# Recognizing a mixed surface: a nanobody against endoribonuclease L-PSP

A surface that mixes nonpolar and charged side chains poses a double problem. A binder must cover the nonpolar atoms closely, yet compensate the polar groups it strips of water. The site considered here, on endoribonuclease L-PSP from Pseudomonadota, is such a surface, built from helices and an adjoining loop.

The target sequence: MRVEFNMVTGAPKRIAPYSHSVLCGDFLMVTGQMPIDPTTNEWVRGSIENQTMVVMENIKNILMYSQMSIRNIVQCRVFLSSMELYDKFNVVYEKIFVDGDLPARTCIAVSGLAGDADVEIDVIACRRTD

The starting nanobody: QVQLVESGGGLVQAGGSLRLSCAASGYDFSDYNMGWFRQAPGKEREGVAAMSASFGVELYADSVKGRFTISRDKGKNTVYLQMDSLKPEDTATYYCAASKVFSEFGKSWHWGQGTQVTVSS

Predicted starting complex, target first:
């Protein structure tokens, strides 16, 4: 079984000991993405909707490195700074997956996130045979 | 380089409507995120509406939800902001912006020159 540990050009600069993604056979594990602008490496502040969009753009870029897209995501884990953000988060999240199957999901609030972010998301993606 | 030119601003009475247009030239912006920002005198520039290139998602500031609509010509170089039920507090210079990276306050946005919207009571 092939295993690849990837650092992706154009993804946010590494700030801790992790790979951007790990390919294991047909599965790609994407490290938890944070609302960081990958061109400046600055944290994006503001609404949960905006932070979520930045996180998902970062995930998409990492997926594209491995010839995958959002349509390949089978599992998401969502970590919020507060459950007060849950409804607004869900609105933008649903729109991102609007024309496809929804991944399996865990969504929880945590006591803290890197950089005082309001959201962090990791995903597992799977190659498709079509 | 992306060049952005706003138009459609003007003076309008409260309760009225305006449609802003943003023509992008010099590059195909089909893979750029597009947004509208505004700045009132003495205030910081703020995001009004944005549209994701990757996801087609529309985002709005809470102060304009239900009143403003962002739209894009299908695969074209023009982005619109339909502004309905205008209020005096909507008075500002409105800027069109484009970025490869979606960010509410990111430094990577390319900015137009702005168009003035004045809403009289």
């Amino acid at each position: 079984m092939r295993v690849e540990f990837n650092m992706v050009t154009g993804a946010p600069k590494r700030i801790a000991p992790y790979s951007h993604s790990v390919l294991c056979g047909d599965f790609l594990m994407v490290t938890g993405q944070m609302p960081i602008d990958p061109t400046t490496n600055e944290w994006v502040r503001g609404s949960i909707e905006n932070q979520t969009m930045v996180v998902m753009e970062n995930i998409k870029n990492i997926l594209m490195y491995s010839q995958m897209s959002i349509r390949n995501i089978v599992q998401c884990r969502v970590f919020l700074s507060s459950m007060e953000l849950y409804d607004k988060f869900n609105v933008v999240y649903e729109k991102i997956f609007v024309d496809g199957d929804l991944p399996a999901r865990t969504c929880i609030a945590v006591s803290g996130l890197a950089g005082d972010a309001d959201v962090e998301i990791d995903v597992i993606a799977c190659r498709r045979t079509d | 380089q992306v060049q952005l030119v706003e138009s459609g601003g003007g003076l309008v009475q409260a309760g009225g409507s305006l449609r802003l247009s943003c023509a992008a030239s010099g590059y195909d912006f089909s893979d750029y995120n597009m947004g509208w920002f505004r700045q009132a005198p003495g205030k910081e520039r703020e995001g009004v509406a944005a549209m994701s290139a990757s996801f087609g998602v529309e985002l709005y500031a809470d102060s304009v939800k239900g009143r403003f609509t962002i739209s894009r010509d299908k695969g074209k170089n023009t982005v619109y902001l339909q502004m309905d039920s205008l209020k005096p507090e909507d008075t500002a210079t409105y800027y069109c912006a484009a970025s490869k990276v979606f960010s509410e306050f990111g430094k990577s946005w390319h900015w137009g020159q702005g168009t003035q919207v004045t809403v009289s009571s």

All structures and binding effects here are computed, and would need confirming by experiment. Numbering runs sequentially along each chain, without an antibody scheme. Each step edits the nanobody and is compared with the working design, the best so far.

## Step 1: Phe55Glu/Glu104Gly

Next to the working design, Phe55Glu/Glu104Gly is predicted to bind far worse, with no reliable pose. Phe55, in CDR2, lies against target Met53, Met56, Glu57, Lys60, Ile70 and Ile96, while Glu104, in CDR3, rests on target Asn50. Placing a carboxylate in the ring's largely nonpolar surroundings is probably costly, though the edits are not separated.

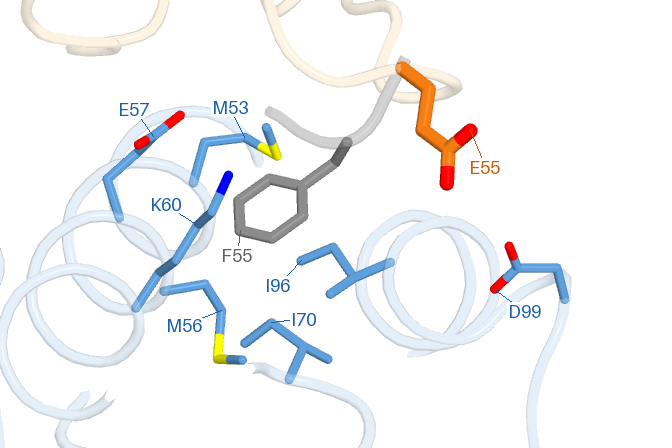
Phe55Glu laid onto the earlier pose near target Met53, Met56 and Ile96, with the old side chain gray, the new one orange and target residues blue. These views use one predicted model apiece and draw its polar contacts as dashes; the text counts only contacts that most of the models share.

## Step 2: Leu59Ile

The Leu59Ile variant is expected to bind about as well. This CDR2 position keeps its contact with target Glu49 and adds one with Met53. Either aliphatic shape seems acceptable, and leucine stays.

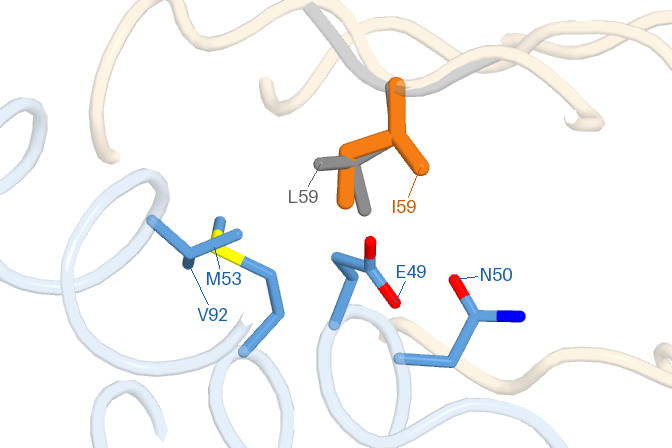
Leu59Ile beside target Glu49 and Met53.

## Step 3: Ser54Asp/Phe102Asn/Lys107Arg

The modelled complex with Ser54Asp/Phe102Asn/Lys107Arg is far weaker, and its geometry is uncertain. In the working design, Ser54 of CDR2 hydrogen-bonds to target Glu57 and Lys60. In CDR3, Phe102 covers target Asn50 and Met53, and Lys107 pairs with target Glu42. Charge repulsion from Glu57 and the loss of an aromatic ring are both plausible causes.

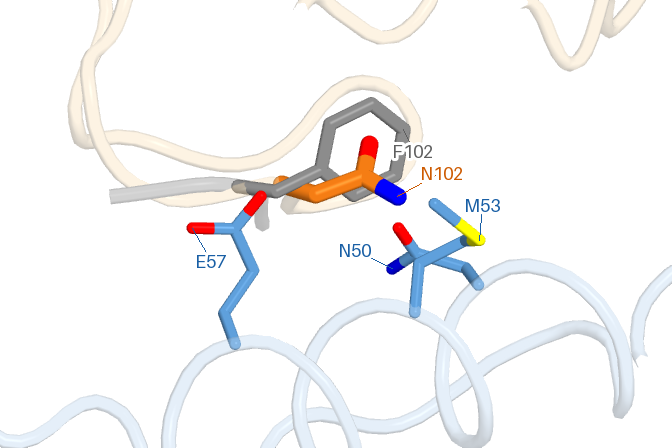
Phe102Asn near target Asn50, Met53 and Glu57.

## Step 4: Asp31Thr/Asn33Ser/Glu104Gly

For Asp31Thr/Asn33Ser/Glu104Gly, predicted binding holds steady, and the edits are not kept. The CDR1 positions make little or no contact before or after, and Gly104 only grazes target Asn50 and Val54. Binder Phe105 gains a backbone hydrogen bond to Asn50, while binder Asp62 loses its salt bridge to target Lys88. Since glycine is tolerated here, Phe55Glu becomes the likelier cause in step 1.

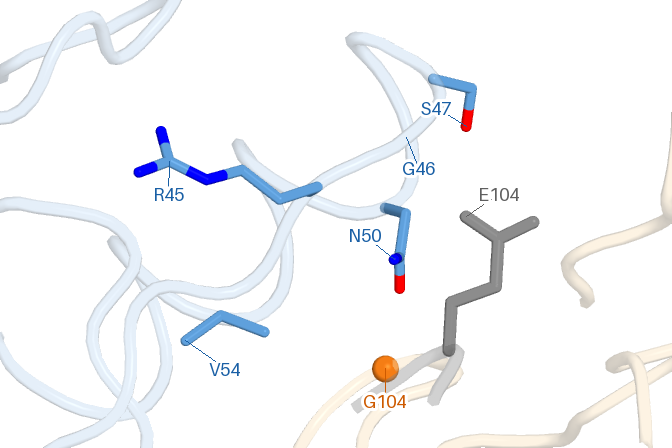
Glu104Gly near target Arg45, Asn50 and Val54.

## Step 5: Ser103Gly

Compared with the working design, Ser103Gly is predicted to bind better, and it is carried forward. This CDR3 residue only brushes the target, at Asp37 and Val54 as serine and at Val44, Asn50 and Val54 as glycine. Its neighbor Phe102 gains a backbone hydrogen bond to target Glu57, although the binder's Ser54 loses a hydrogen bond to Lys60 and its Lys65 a salt bridge to Glu49. Glycine's small size and backbone freedom may let the loop settle more favorably.

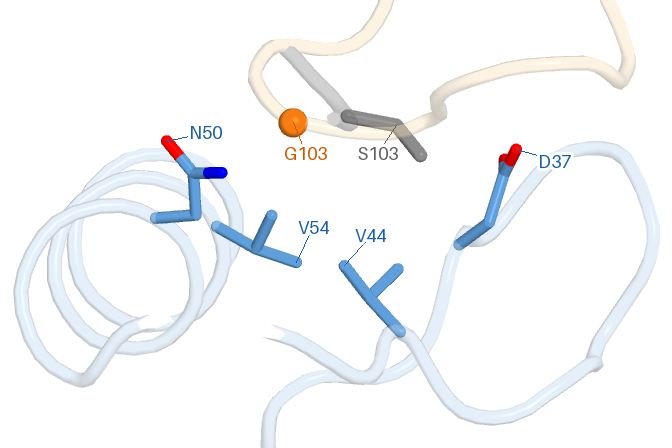
Ser103Gly among target Asp37, Val44, Asn50 and Val54.

## Step 6: Ser108Asp

The Ser108Asp variant is expected to bind worse. Ser108, in CDR3, lightly touches target Asp37, whereas aspartate holds no lasting contact, and binder Val57 also loses target Ile96. Repulsion between the carboxylates is a reasonable inference.

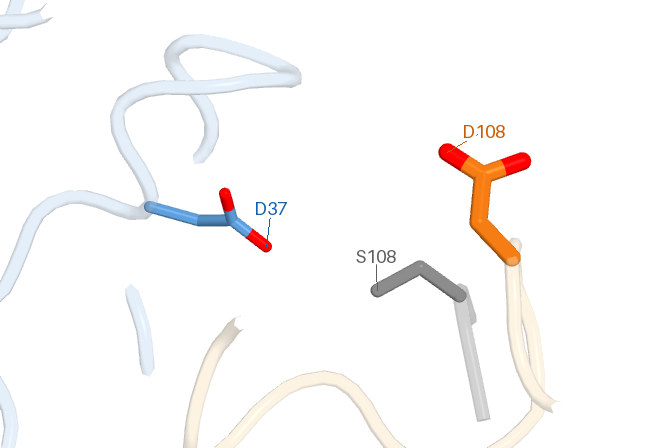
Ser108Asp and target Asp37.

## Step 7: Ser54Gly/Phe55Thr/Gly103Arg

The complex with Ser54Gly/Phe55Thr/Gly103Arg is computed to be far weaker, without a dependable pose. The edits remove a side chain that rests on target Lys60, shrink the ring covering the helical patch, and put a long cation near target Val44 and Val54. Their individual costs are unknown.

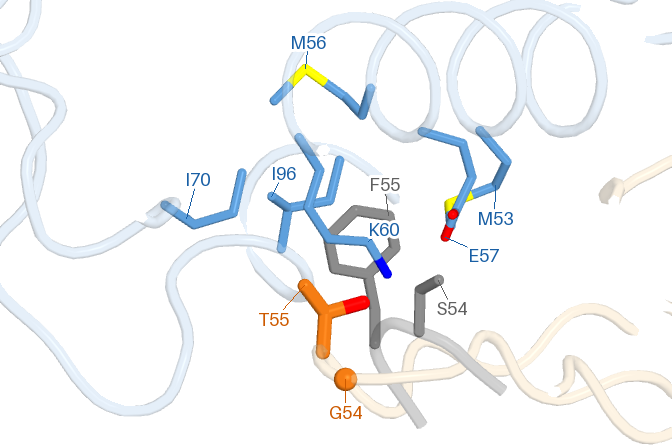
Phe55Thr and Ser54Gly near target Met53, Glu57 and Lys60.

## Step 8: Phe102Leu

With Phe102Leu, predicted binding worsens sharply. Leucine still reaches target Met53 but loses the packing on Asn50 and the backbone hydrogen bond to Glu57. Nonpolar character alone seems insufficient, and the broad, flat ring may help position CDR3.

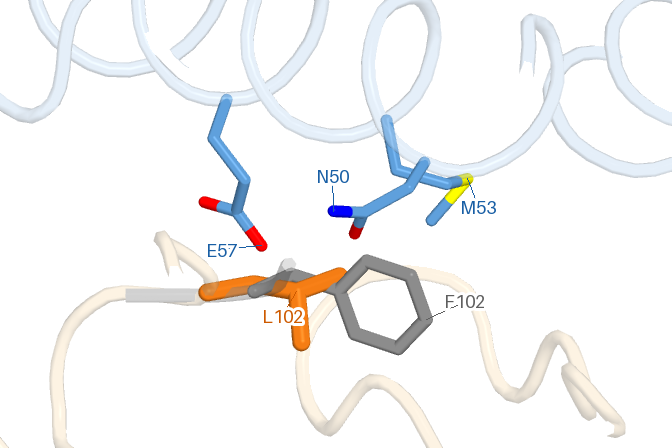
Phe102Leu beside target Asn50, Met53 and Glu57.

## Step 9: Val101Phe/Phe105Ser/Lys107Pro

Against the working design, Val101Phe/Phe105Ser/Lys107Pro is predicted to bind worse. At the target's loop, CDR3 position 101 shifts from Asp37 and Pro38 to Pro38 and Thr39. Ser105 loses a faint contact with target Asn50, and Pro107 gives up the salt bridge to Glu42. That lost charge pair may matter, but so may proline's constraint on the backbone.

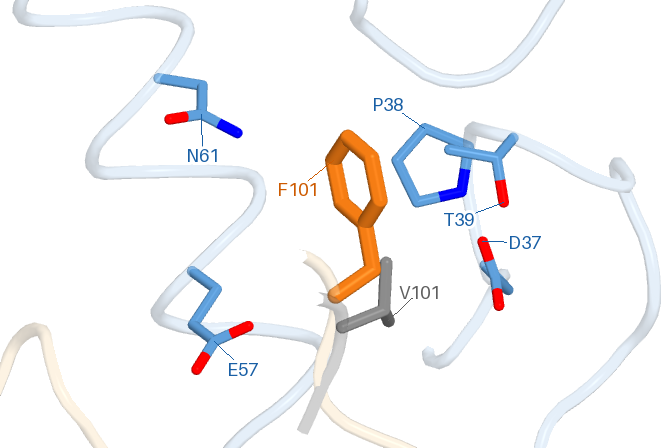
Val101Phe near target Asp37, Pro38 and Thr39.

## Step 10: Val57Phe

The Val57Phe variant is expected to bind far worse, and no trustworthy pose emerges. Val57, in CDR2, fits against target Met53, Lys95 and Ile96. The space probably suits a compact side chain and cannot take a ring.

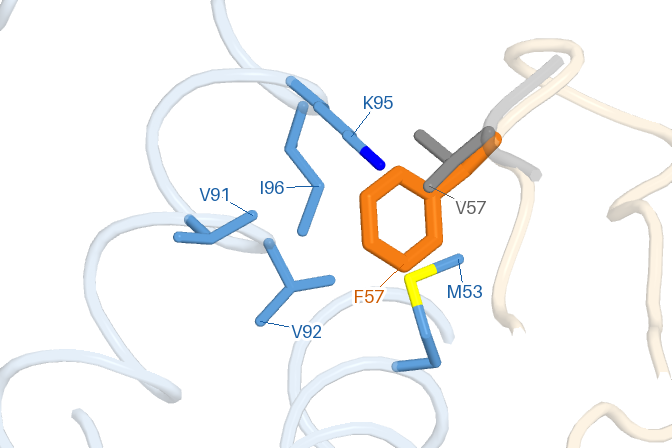
Val57Phe laid onto the earlier pose near target Met53, Lys95 and Ile96.

## Step 11: Val57Phe/Val101Thr/Gly103Ser

The modelled complex with Val57Phe/Val101Thr/Gly103Ser is far weaker and cannot be placed with confidence. Threonine adds a hydroxyl near target Asp37 and Pro38, and serine reverses step 5. Because Val57Phe alone has a similar effect, little can be concluded about either.

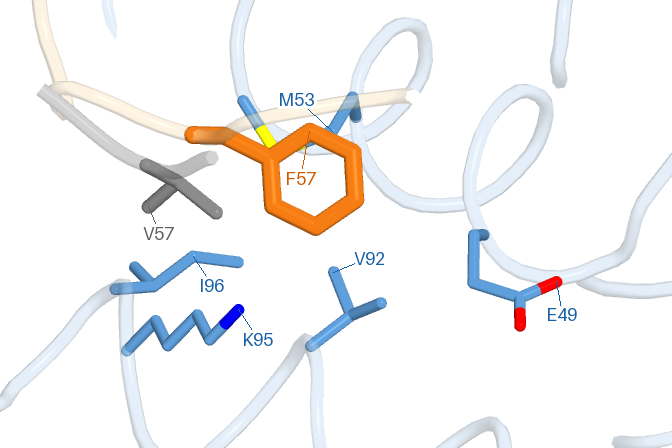
Val57Phe near target Met53, Val92, Lys95 and Ile96.

## Step 12: Phe55Met/Gly103Leu

For Phe55Met/Gly103Leu, predicted binding falls steeply, leaving no clear pose. Methionine is nonpolar but lacks the rigid face that phenylalanine presents to target Met53, Met56 and Ile96. Leucine adds bulk near target Val44 and Val54. Either could be responsible.

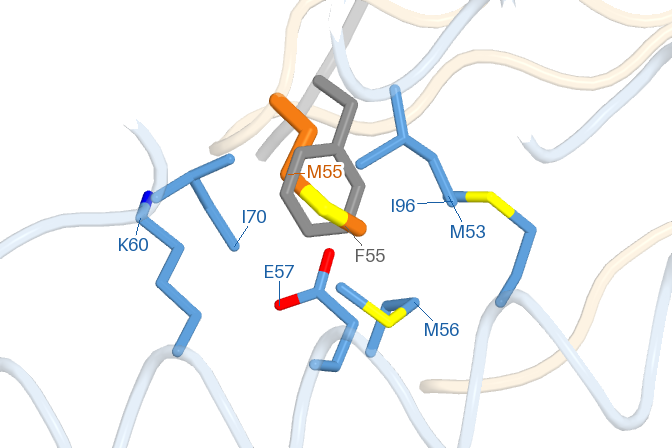
Phe55Met near target Met53, Met56, Ile70 and Ile96.

## Step 13: Ser52Ile

Relative to the working design, Ser52Ile is predicted to bind far worse, with its placement unresolved. Ser52, in CDR2, only skims target Met53, so that contact explains little. A branched, wholly nonpolar side chain may crowd the loop or displace a useful polar group.

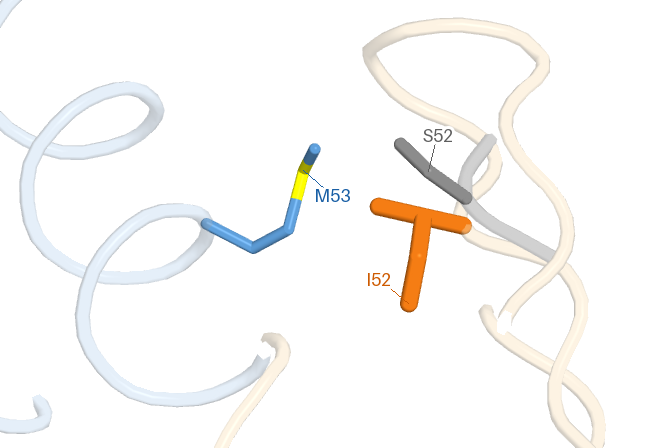
Ser52Ile and target Met53.

## Step 14: Val101Thr/Ser108Asn

The Val101Thr/Ser108Asn variant is expected to bind better and becomes the working design. Thr101 rests on target Pro38 and Thr39, where valine met Asp37 and Pro38, and position 108 moves its light touch from Asp37 to Thr40. Binder Gly103 gains a backbone hydrogen bond to target Asn50, while Phe102 loses its bond to Glu57. Neutral polar groups may suit this polar loop, but the credit cannot be divided.

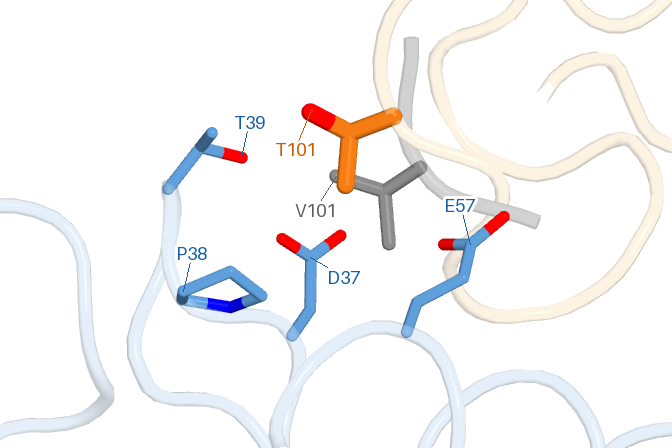
Val101Thr beside target Asp37, Pro38 and Thr39.

## Step 15: Asp28Asn/Ser52Asn/Glu104Asn

The complex with Asp28Asn/Ser52Asn/Glu104Asn is computed to be tighter, and all three edits are kept. Position 28, in CDR1, stays clear of the target. Asn52 retains contact with target Met53 and adds a hydrogen bond to Glu57, as does binder Ser54. Asn104 keeps glutamate's packing on target Val44 and its bond to the Arg45 backbone, and adds a bond to the Trp43 backbone. Amides both donate and accept hydrogen bonds, which may explain the gain, though no edit is isolated.

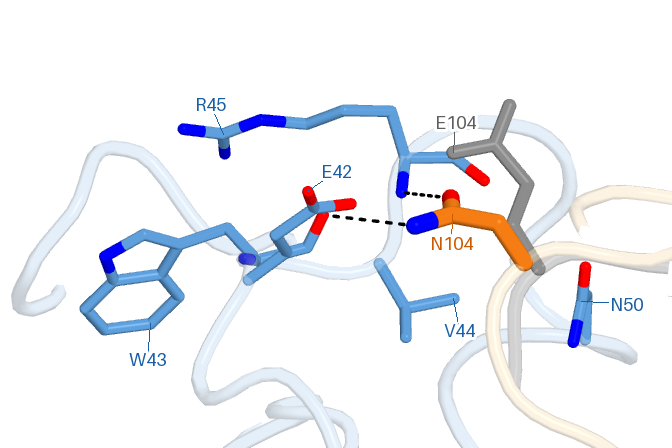
Glu104Asn beside target Trp43, Val44 and Arg45.

## Step 16: Phe55His

With Phe55His, predicted binding drops greatly, and no credible pose remains. Histidine keeps a flat ring, but a smaller and more polar one. The patch lined by target Met53, Met56, Ile70 and Ile96 apparently needs nonpolar surface as well as planarity.

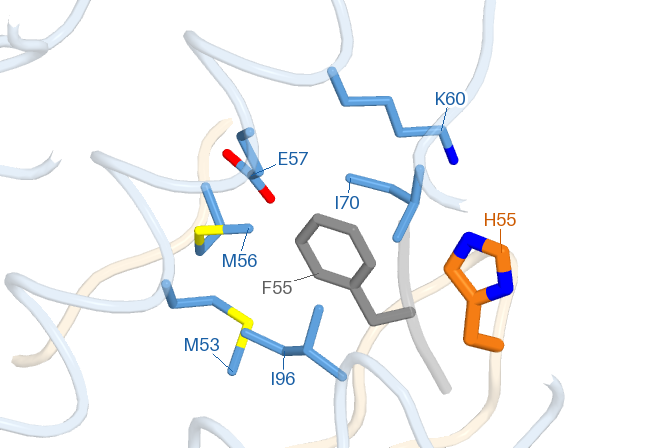
Phe55His laid onto the earlier pose near target Met53, Met56, Ile70 and Ile96.

## Step 17: Gly103Phe

Next to the working design, Gly103Phe is predicted to bind far worse. The ring reaches target Asp37, Pro38, Val54 and Glu57, but the backbone hydrogen bond to Asn50 disappears. Binder Ser54 loses its backbone bond to Lys60, and Phe102 trades Asn50 for Met53. The added bulk seems to push both loops out of register, outweighing the new packing.

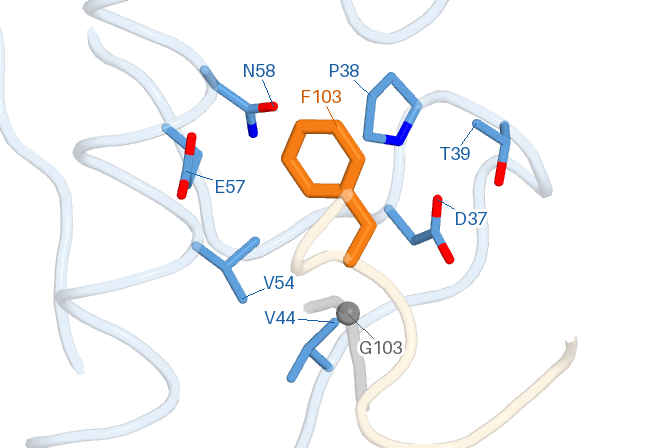
Gly103Phe among target Asp37, Pro38, Val54 and Glu57.

## Step 18: Asn104Lys

The Asn104Lys variant is expected to bind far worse. Lysine merely brushes target Val44 and Arg45, the bonds to the Trp43 and Arg45 backbone vanish, and binder Gly103 and Phe105 both release Asn50. Since glutamate and glycine were tolerated in an earlier design, the trouble may be a long cation beside Arg45 as much as the missing amide.

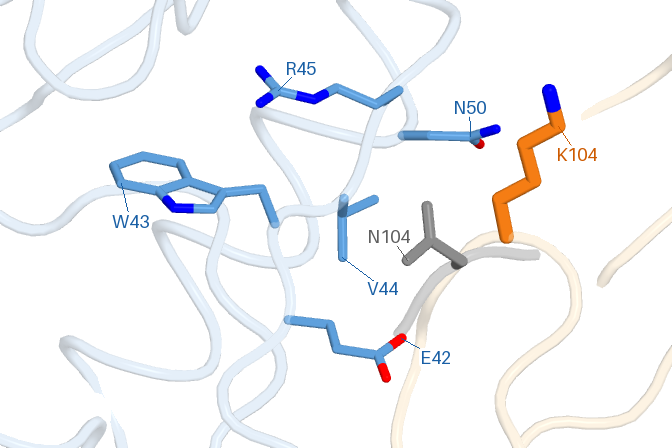
Asn104Lys near target Trp43, Val44 and Arg45.

## The resulting design

The best design is that of step 15, carrying Asp28Asn/Ser52Asn/Val101Thr/Ser103Gly/Glu104Asn/Ser108Asn. It is predicted to bind far better than the starting nanobody, with a confidently modelled interface.

Its sequence: QVQLVESGGGLVQAGGSLRLSCAASGYNFSDYNMGWFRQAPGKEREGVAAMNASFGVELYADSVKGRFTISRDKGKNTVYLQMDSLKPEDTATYYCAASKTFGNFGKNWHWGQGTQVTVSS

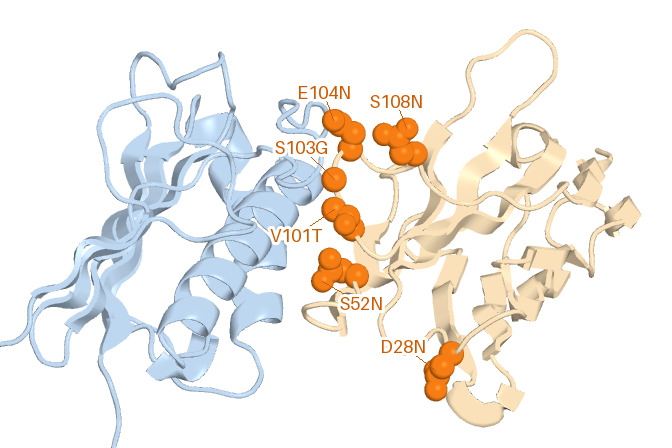
The whole final complex, with the target pale blue, the binder pale orange and side chains that differ from the start as orange spheres.

## What this target wants from a binder

On the helices, the predictions favor a nonpolar aromatic ring at binder position 55, covering target Met53, Met56, Ile70 and Ile96, with compact valine at 57. Asn52 and Ser54 supply hydrogen bonds to target Glu57, and position 59 accepts leucine or isoleucine.

In CDR3, they favor phenylalanine at 102 and glycine at 103, with the backbone of 103 and 105 bonding to target Asn50. Neutral polar residues at 101, 104 and 108 accompany the predicted gains along the target's loop. Binder Asp62 and Lys107 form salt bridges to target Lys88 and Glu42, though neither is tested alone.

The predictions argue against polar replacements at 55, leucine at 102, isoleucine at 52, bulk at 57 or 103, lysine at 104 and aspartate at 108. Added packing appears to be of little value when it costs the loops their backbone hydrogen bonds.